Researcher: The target is a phage gp6-like head-tail connector protein from Clostridium, possibly just one domain of it.

Target sequence: MITLEETKEWLRIDSDYEEDDNLLLSLIATSQIIIKTATGVPKNFEQNITLSDSEELSELYKMVQRVLITDLFNEKSTENKALTSLYTQLELEYRRCLNNAKS

Starting nanobody sequence: QVQLQESGGGLVQAGGSLRLSCAASGTTISNEIMGWYRQAPGKQREWVAGIDTDGDSVYADFVKGRFTISRDNAKNTVFLQMNSLKPEDTAVYYCNRLPVGRRGSLDPWGKGTQVTVSS

Computed backbone of the complex, before any changes:
């Protein structure tokens, strides 16, 4: 899960500039449900896979959050092919992690 | 035109419960990610909960298991069951489609429904 401070760093917002904090917190929280809808990867995915896979998949998940939250924050109206590609990558990696945990 | 109508608010004692409803007209919301927001006087509108098309939900940290979002697609309606209410929950509550960006939603906000929690 991406933190508020990580999100501000990504968006190049000073840590002491708080005017957008409530919006950013809402986008961080809702990104989990948006990603689940787009990829099938649930917000508690770590519970279903190995610890080693969880650490690696969490970094990919946070990258998806960064790109998604940037699009939402900047209110982009155009299709984001990088985000679409990241959704596909996250879905495929999660399926691999699930299979690994069950074998 | 999409219209969202919130209802079910009122005055309640701390520790009490309320069930809010959000009825949509002008569109079918069964394929939409929906959410609840609230706005206390002098504060920015803040997100409370979201629900996907399958009924899976996510909540803001301050909810801490006290609220439950749900949907009835046959009634084109989303609900927020609020339990263990605190004075800090006093606000006007709104629903809308997710995501809601920096400049607001593409759908108009409804009038909201007032929730007042007395100590």
């Amino acid at each position: 899960m991406i933190t508020l401070e990580e999100t501000k760093e990504w968006l190049r917002i000073d840590s002491d500039y708080e005017e957008d904090d409530n919006l950013l917190l809402s986008l961080i929280a809702t990104s989990q449900i948006i990603i689940k809808t787009a990829t099938g990867v649930p917000k508690n995915f770590e519970q279903n896979i190995t610890l080693s896979d969880s650490e690696e998949l969490s970094e990919l998940y946070k990258m998806v959050q960064r790109v998604l939250i940037t699009d939402l924050f900047n209110e982009k109206s155009t299709e984001n092919k990088a985000l679409t590609s990241l959704y596909t990558q996250l879905e495929l990696e999660y399926r691999r992690c699930l299979n690994n945990a069950k074998s | 035109q999409v219209q969202l109508q919130e209802s079910g608010g009122g005055l309640v004692q701390a520790g009490g419960s309320l069930r809010l409803s959000c009825a949509a007209s002008g569109t079918t919301i069964s394929n939409e990610i929906m959410g609840w927001y609230r706005q206390a006087p002098g504060k920015q509108r803040e997100w409370v909960a979201g629900i996907d098309t399958d009924g899976d939900s996510v909540y803001a940290d301050f909810v801490k298991g006290r609220f439950t979002i749900s949907r009835d697609n046959a009634k084109n309606t989303v609900f927020l069951q609020m339990n263990s209410l605190k004075p800090e929950d006093t606000a006007v509550y709104y629903c809308n489609r997710l995501p809601v960006g920096r400049r607001g939603s593409l759908d108009p906000w409804g009038k909201g429904t007032q929730v007042t929690v007395s100590s």

What is the site like?

Modeller: It is mostly helical. The target's L23, L27, I33, I34, L72 and F73 offer hydrophobic surface, with charges at D20 and K36 and, in loops, K43 and E75. Numbering is sequential along each chain, not by an antibody scheme. Every structure and every gain, loss or tie here is computed, not measured.

Researcher: The first round combines V58S and R102Y. The binder's V58 rests on target I33, while its R102 forms a salt bridge with target D20 and contacts L23, F73 and E75. Claim: this variant and the starting design bind about equally. True or false?

Modeller: False; it is predicted to bind worse. No reliable pose emerges. Losing a hydrophobic contact or a charge pair could each be responsible.

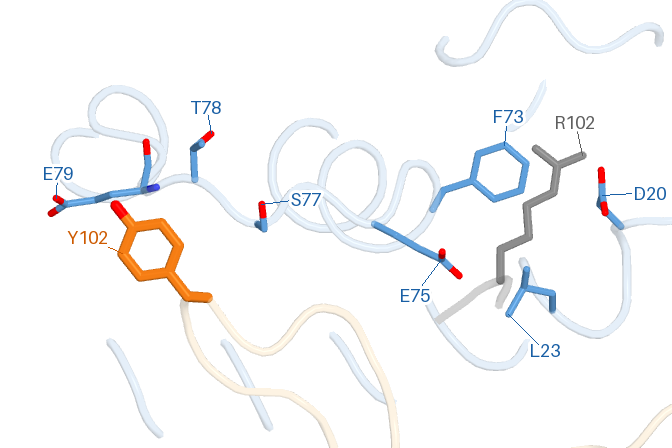
R102Y laid onto the earlier pose near target D20, L23, F73 and E75, with the old side chain gray, the new one orange and target residues blue. Throughout, dashed lines are the polar contacts of just the one model drawn; the description keeps to bonds found in a majority of the models.

Researcher: The binder's D56 pairs with target K36, and its P99 lies against target I34 and L72. Up, down, or flat: binding after D56E with P99Y?

Modeller: Far down, by prediction, with no dependable pose. Glutamate keeps the charge, while tyrosine trades proline's rigidity for bulk, but their effects cannot be separated.

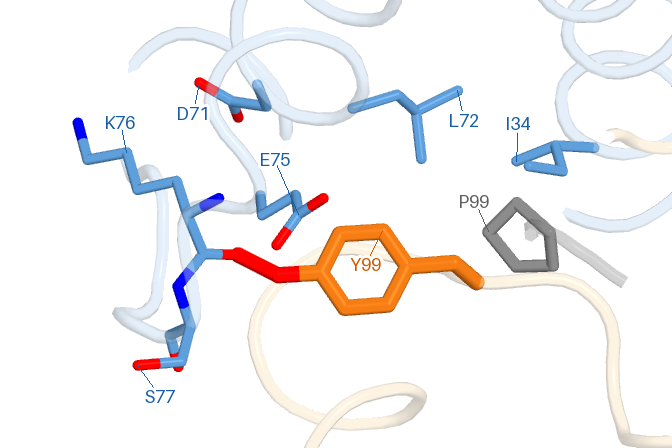
P99Y near target I34, L72 and E75.

Researcher: The binder's I33, in CDR1, touches the target's I33, I34 and T37. Imagine a version differing only by I33N and D56V, which removes a partner of target K36. How would its affinity compare?

Modeller: Much lower predicted affinity, and an uncertain placement. Polar asparagine probably suits that hydrophobic patch poorly, though valine may contribute.

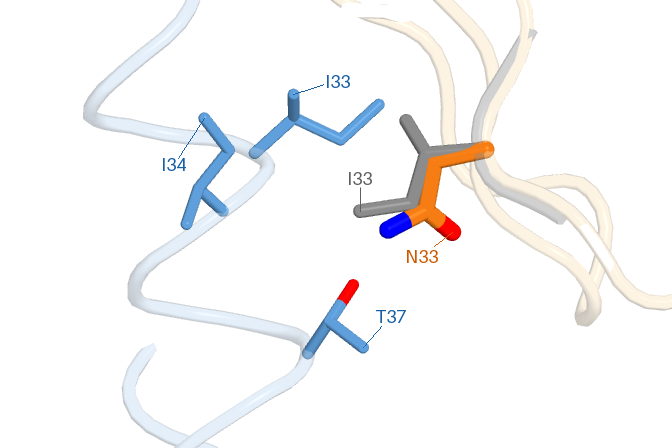
I33N laid onto the earlier pose near target I33, I34 and T37.

Researcher: R102H alone replaces the CDR3 arginine that reaches target D20. Does this variant hold on more tightly?

Modeller: Seemingly not; its predicted grip loosens, and no pose is trustworthy. Histidine is shorter and mostly neutral, so it probably cannot reproduce arginine's contacts.

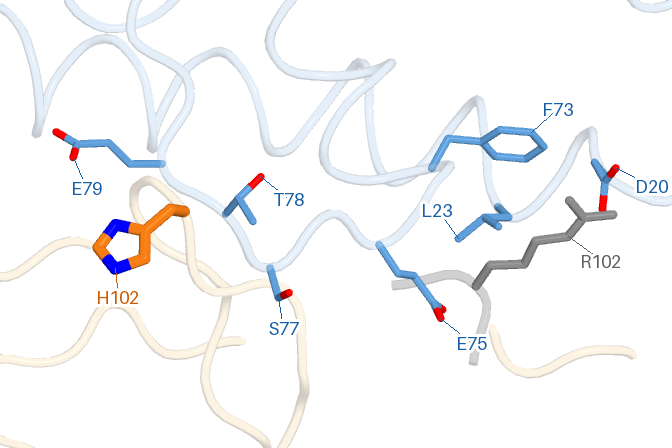
R102H laid onto the earlier pose near target D20, L23, F73 and E75.

Researcher: In CDR2, D56 pairs with target K36 and S57 hydrogen-bonds to target K43 through backbone. Would D56E with S57Y tighten or loosen the grip?

Modeller: Loosen it, according to the prediction. A backbone bond need not depend on the side chain, and without a credible pose the cause stays open.

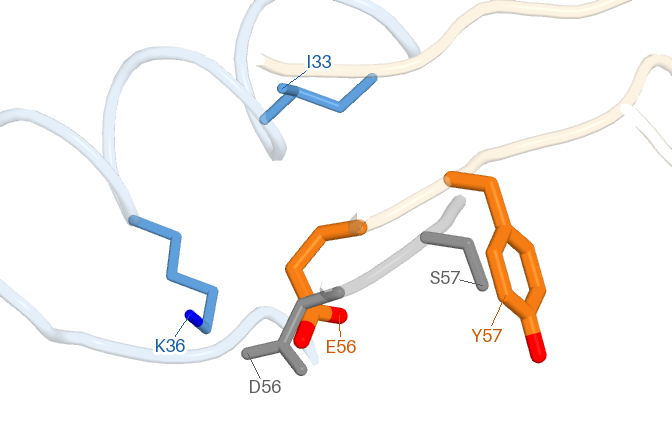
D56E and S57Y near target I33 and K36.

Researcher: R102V puts a small branched residue where arginine spans target D20, L23, F73 and E75. Claim: it and the running best bind about equally. True or false?

Modeller: False; predicted binding is worse, again without a settled pose. This design seems to rely on arginine's reach or charge.

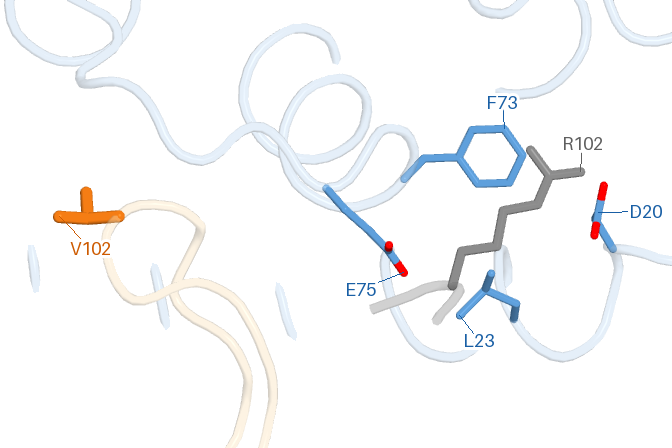
R102V laid onto the earlier pose near target D20, L23, F73 and E75.

Researcher: The binder's D52, D54 and D56 all form salt bridges with target K36. Up, down, or flat: binding after D56Y?

Modeller: Far up, by prediction, making this the running best. Y56 lies against target I33, K36 and P42 and hydrogen-bonds to the K43 backbone. The K36 salt bridges all disappear, while the binder's Q44 and R45 gain hydrogen bonds to target N22. Burying hydrophobic surface under a ring probably pays more than crowding acids around one lysine.

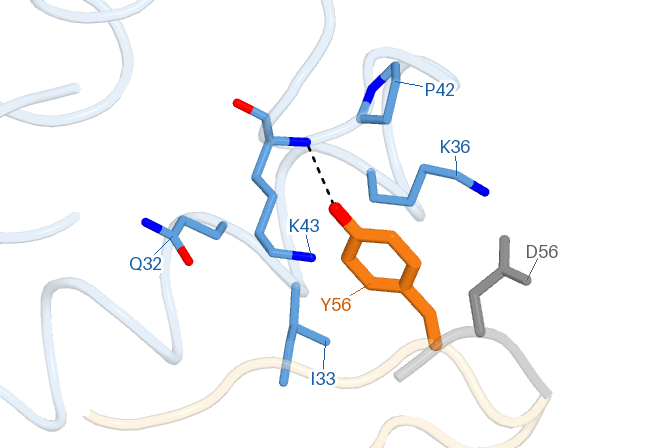
D56Y near target I33, K36, P42 and K43.

Researcher: With Y56 carried forward, the binder's P99 sits on target L27 and T30, and R102 still pairs with target D20. Imagine adding only P99Y and R102W. How would affinity compare?

Modeller: Much lower computed affinity, with no convincing pose. Two large rings may crowd CDR3, but neither can be blamed individually.

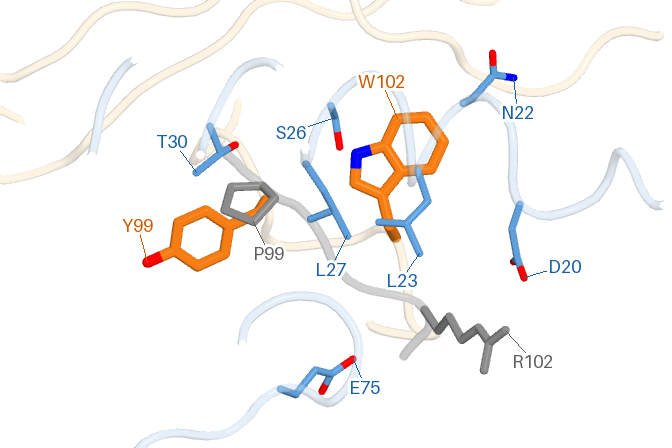
P99Y and R102W laid onto the earlier pose near target D20, L23, L27 and T30.

Researcher: R102G removes the side chain touching target D20, L23 and F73. Does this variant hold on more tightly?

Modeller: Seemingly not; its predicted grip loosens sharply. G102 keeps only the backbone hydrogen bond to target E75, and the binder's R103 loses its salt bridge there. Lost contacts and a floppier loop are both plausible causes.

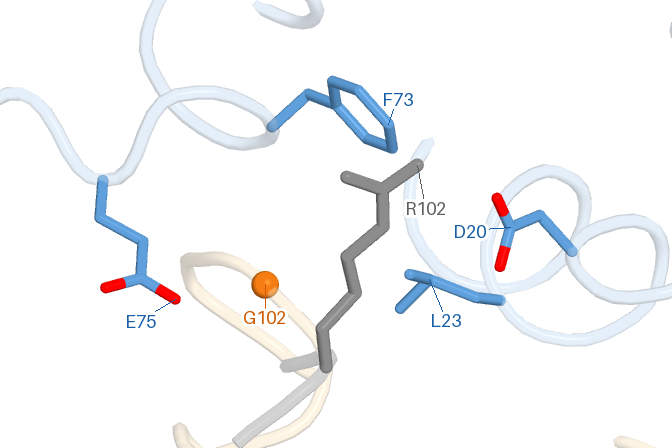
R102G near target D20, L23, F73 and E75.

Researcher: The binder's D52 now rests on target I33, and its G101 grazes target L23 and E75. Would D52T with G101P tighten or loosen the grip?

Modeller: Loosen it greatly, the prediction says, leaving no reliable pose. Proline may forbid a bend that glycine allows, though threonine could also matter.

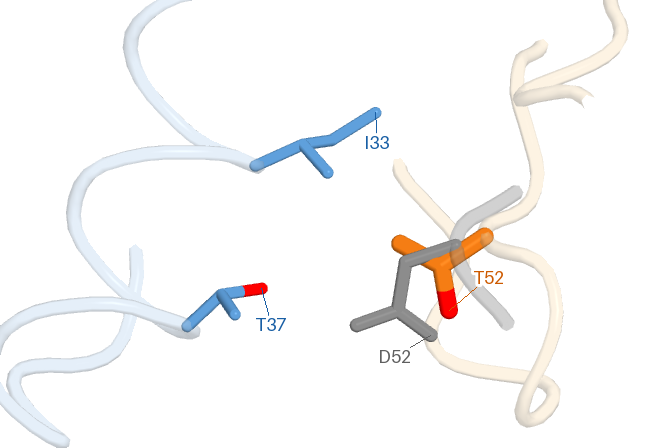
D52T near target I33 and T37.

Researcher: P99E and R102K replace the proline on target L27 and T30 and the arginine paired with target D20. Claim: this variant and the running best bind about equally. True or false?

Modeller: False; it is predicted to bind far worse. E99 gives up that packing for a backbone hydrogen bond to target S26. K102 keeps target F73 and E75 but loses D20 and L23, so positive charge alone apparently does not preserve the salt bridge here.

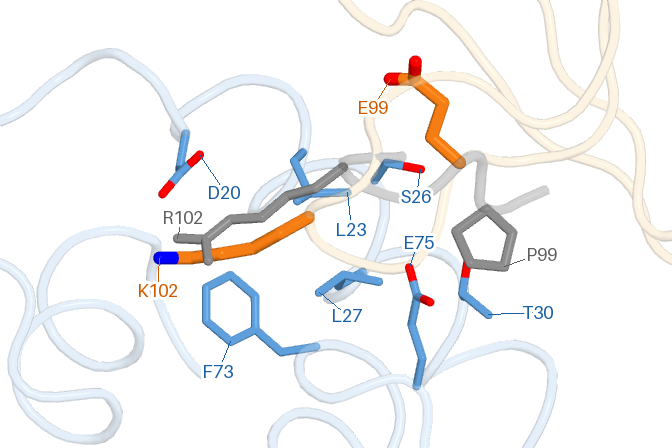
P99E and R102K near target D20, L23, S26, L27 and T30.

Researcher: The binder's I33 touches the target's I33, and R102 retains its salt bridge. Up, down, or flat: binding after I33V with R102F?

Modeller: Far down in the prediction, with the pose unresolved. Valine shortens a hydrophobic contact and phenylalanine removes a charge; either might hurt.

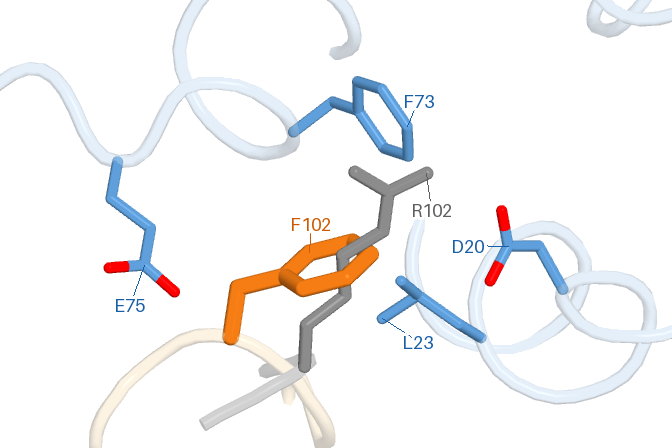
R102F near target D20, L23, F73 and E75.

Researcher: The binder's I51, in CDR2, only brushes target I33. Imagine a version differing only by I51L. How would its affinity compare?

Modeller: Much lower predicted affinity. Leucine is just as peripheral. The binder's R45 loses its bond to target N22, while Q44 gains one to the target's E19 backbone. These shifts hardly explain so large a drop.

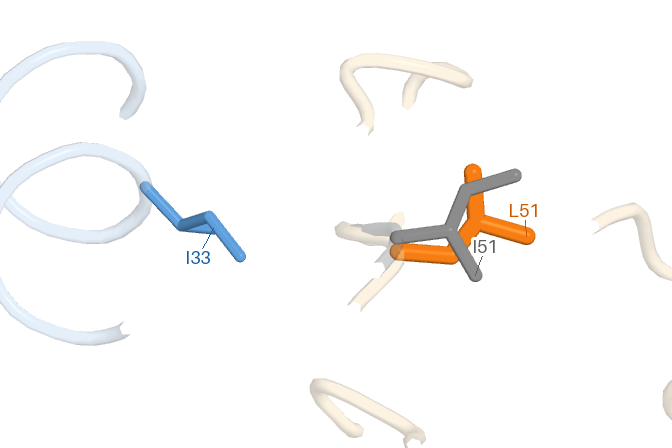
I51L near target I33.

Researcher: The binder's G101 skims target L23 and E75, and its R103 forms a salt bridge with E75. Does the G101M and R103K variant hold on more tightly?

Modeller: Seemingly yes; predicted binding improves, and it becomes the running best. M101 nestles against target L23, F73 and E75, while R102 leaves F73 and K103 makes no lasting contact. Methionine plausibly covers the hydrophobic patch well, but neither replacement is tested alone.

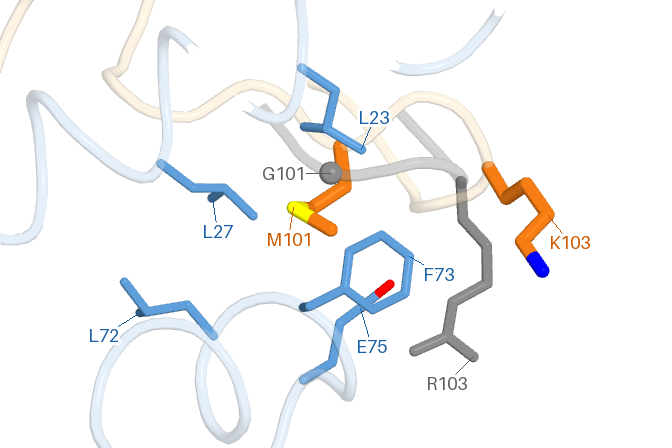
G101M and R103K near target L23, L27, F73 and E75.

Researcher: With both carried forward, the binder's P99 still covers target L27 and T30, and its G104 is barely in reach of target E75. Would P99A with G104H tighten or loosen the grip?

Modeller: Loosen it greatly, by prediction. H104 gains packing and a backbone hydrogen bond with target E75, but A99 scarcely reaches T30, and the binder's M101 loses target F73. Proline may help hold the loop in place, though histidine could also disturb it.

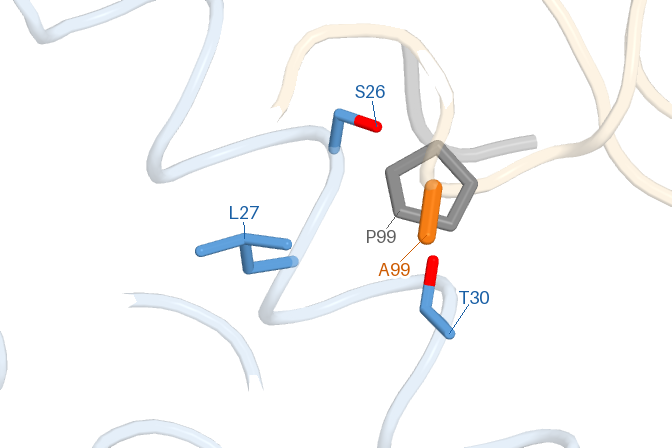
P99A near target S26, L27 and T30.

Researcher: The binder's R102 now only grazes target D20. Claim: the R102Y variant and the running best bind about equally. True or false?

Modeller: True, about equally in the prediction, so the running best stays. Y102 leans on target L23. With M101 covering that patch, arginine probably has little left to lose.

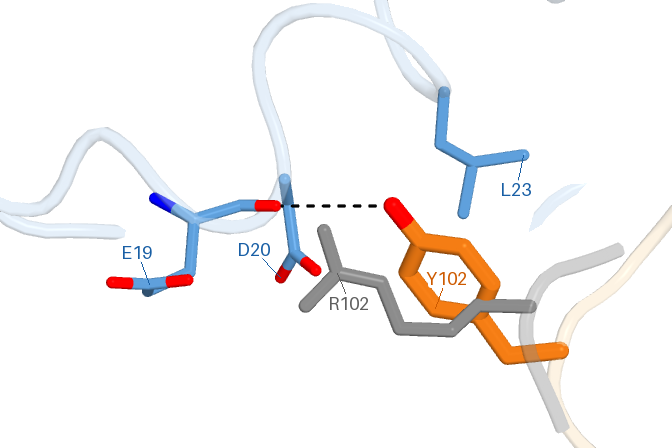
R102Y near target E19, D20 and L23.

Researcher: The binder's L98, in CDR3, sits against target S26. Up, down, or flat: binding after L98F?

Modeller: Down, by prediction. F98 touches target S26, T30 and I33, but the binder's M101 shifts from target F73 to L27. The larger ring may nudge the loop from a better position.

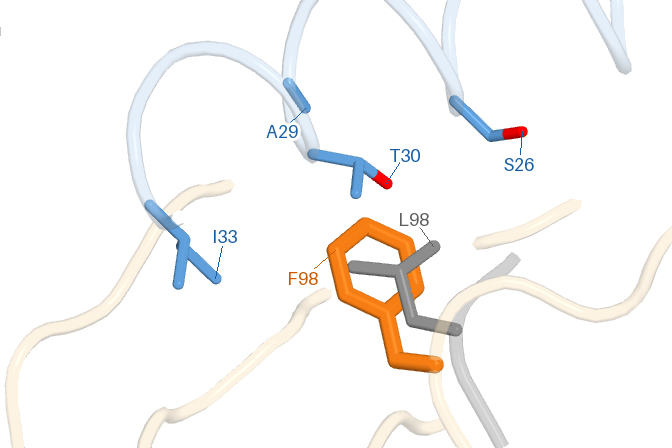
L98F near target S26, A29, T30 and I33.

Researcher: Which design comes out best, and what does this target want?

Modeller: The one carrying D56Y, G101M and R103K. It is predicted to bind far better than the start, with moderate confidence in its interface.

Final sequence: QVQLQESGGGLVQAGGSLRLSCAASGTTISNEIMGWYRQAPGKQREWVAGIDTDGYSVYADFVKGRFTISRDNAKNTVFLQMNSLKPEDTAVYYCNRLPVMRKGSLDPWGKGTQVTVSS

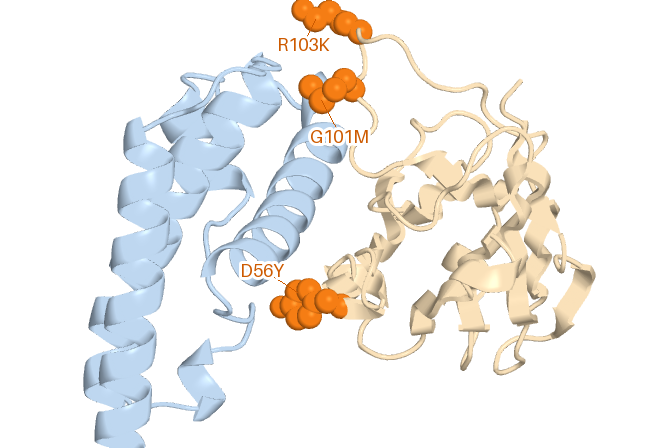
The final complex, with the target pale blue, the binder pale orange and side chains that differ from the start as orange spheres.

Modeller: The predictions favor covering two hydrophobic patches. Around target I33 and K36, they favor tyrosine at binder position 56, with a hydrogen bond to the target's K43 backbone, supported by the binder's I33, D52 and V58. At target L23 and F73, they favor methionine at 101, at least alongside K103. Between the patches, the binder's compact P99 and aliphatic L98 meet the target helix, and its framework adds W47 on target S26 and A29 and polar Q44 at E19 and N22.

They disfavor a bulkier ring at 98 and even the conservative I51L. Every variant replacing P99 also fares worse, though always with a second replacement. Arginine at 102 appears worth keeping while it pairs with target D20, but tyrosine does about as well once M101 and K103 are present.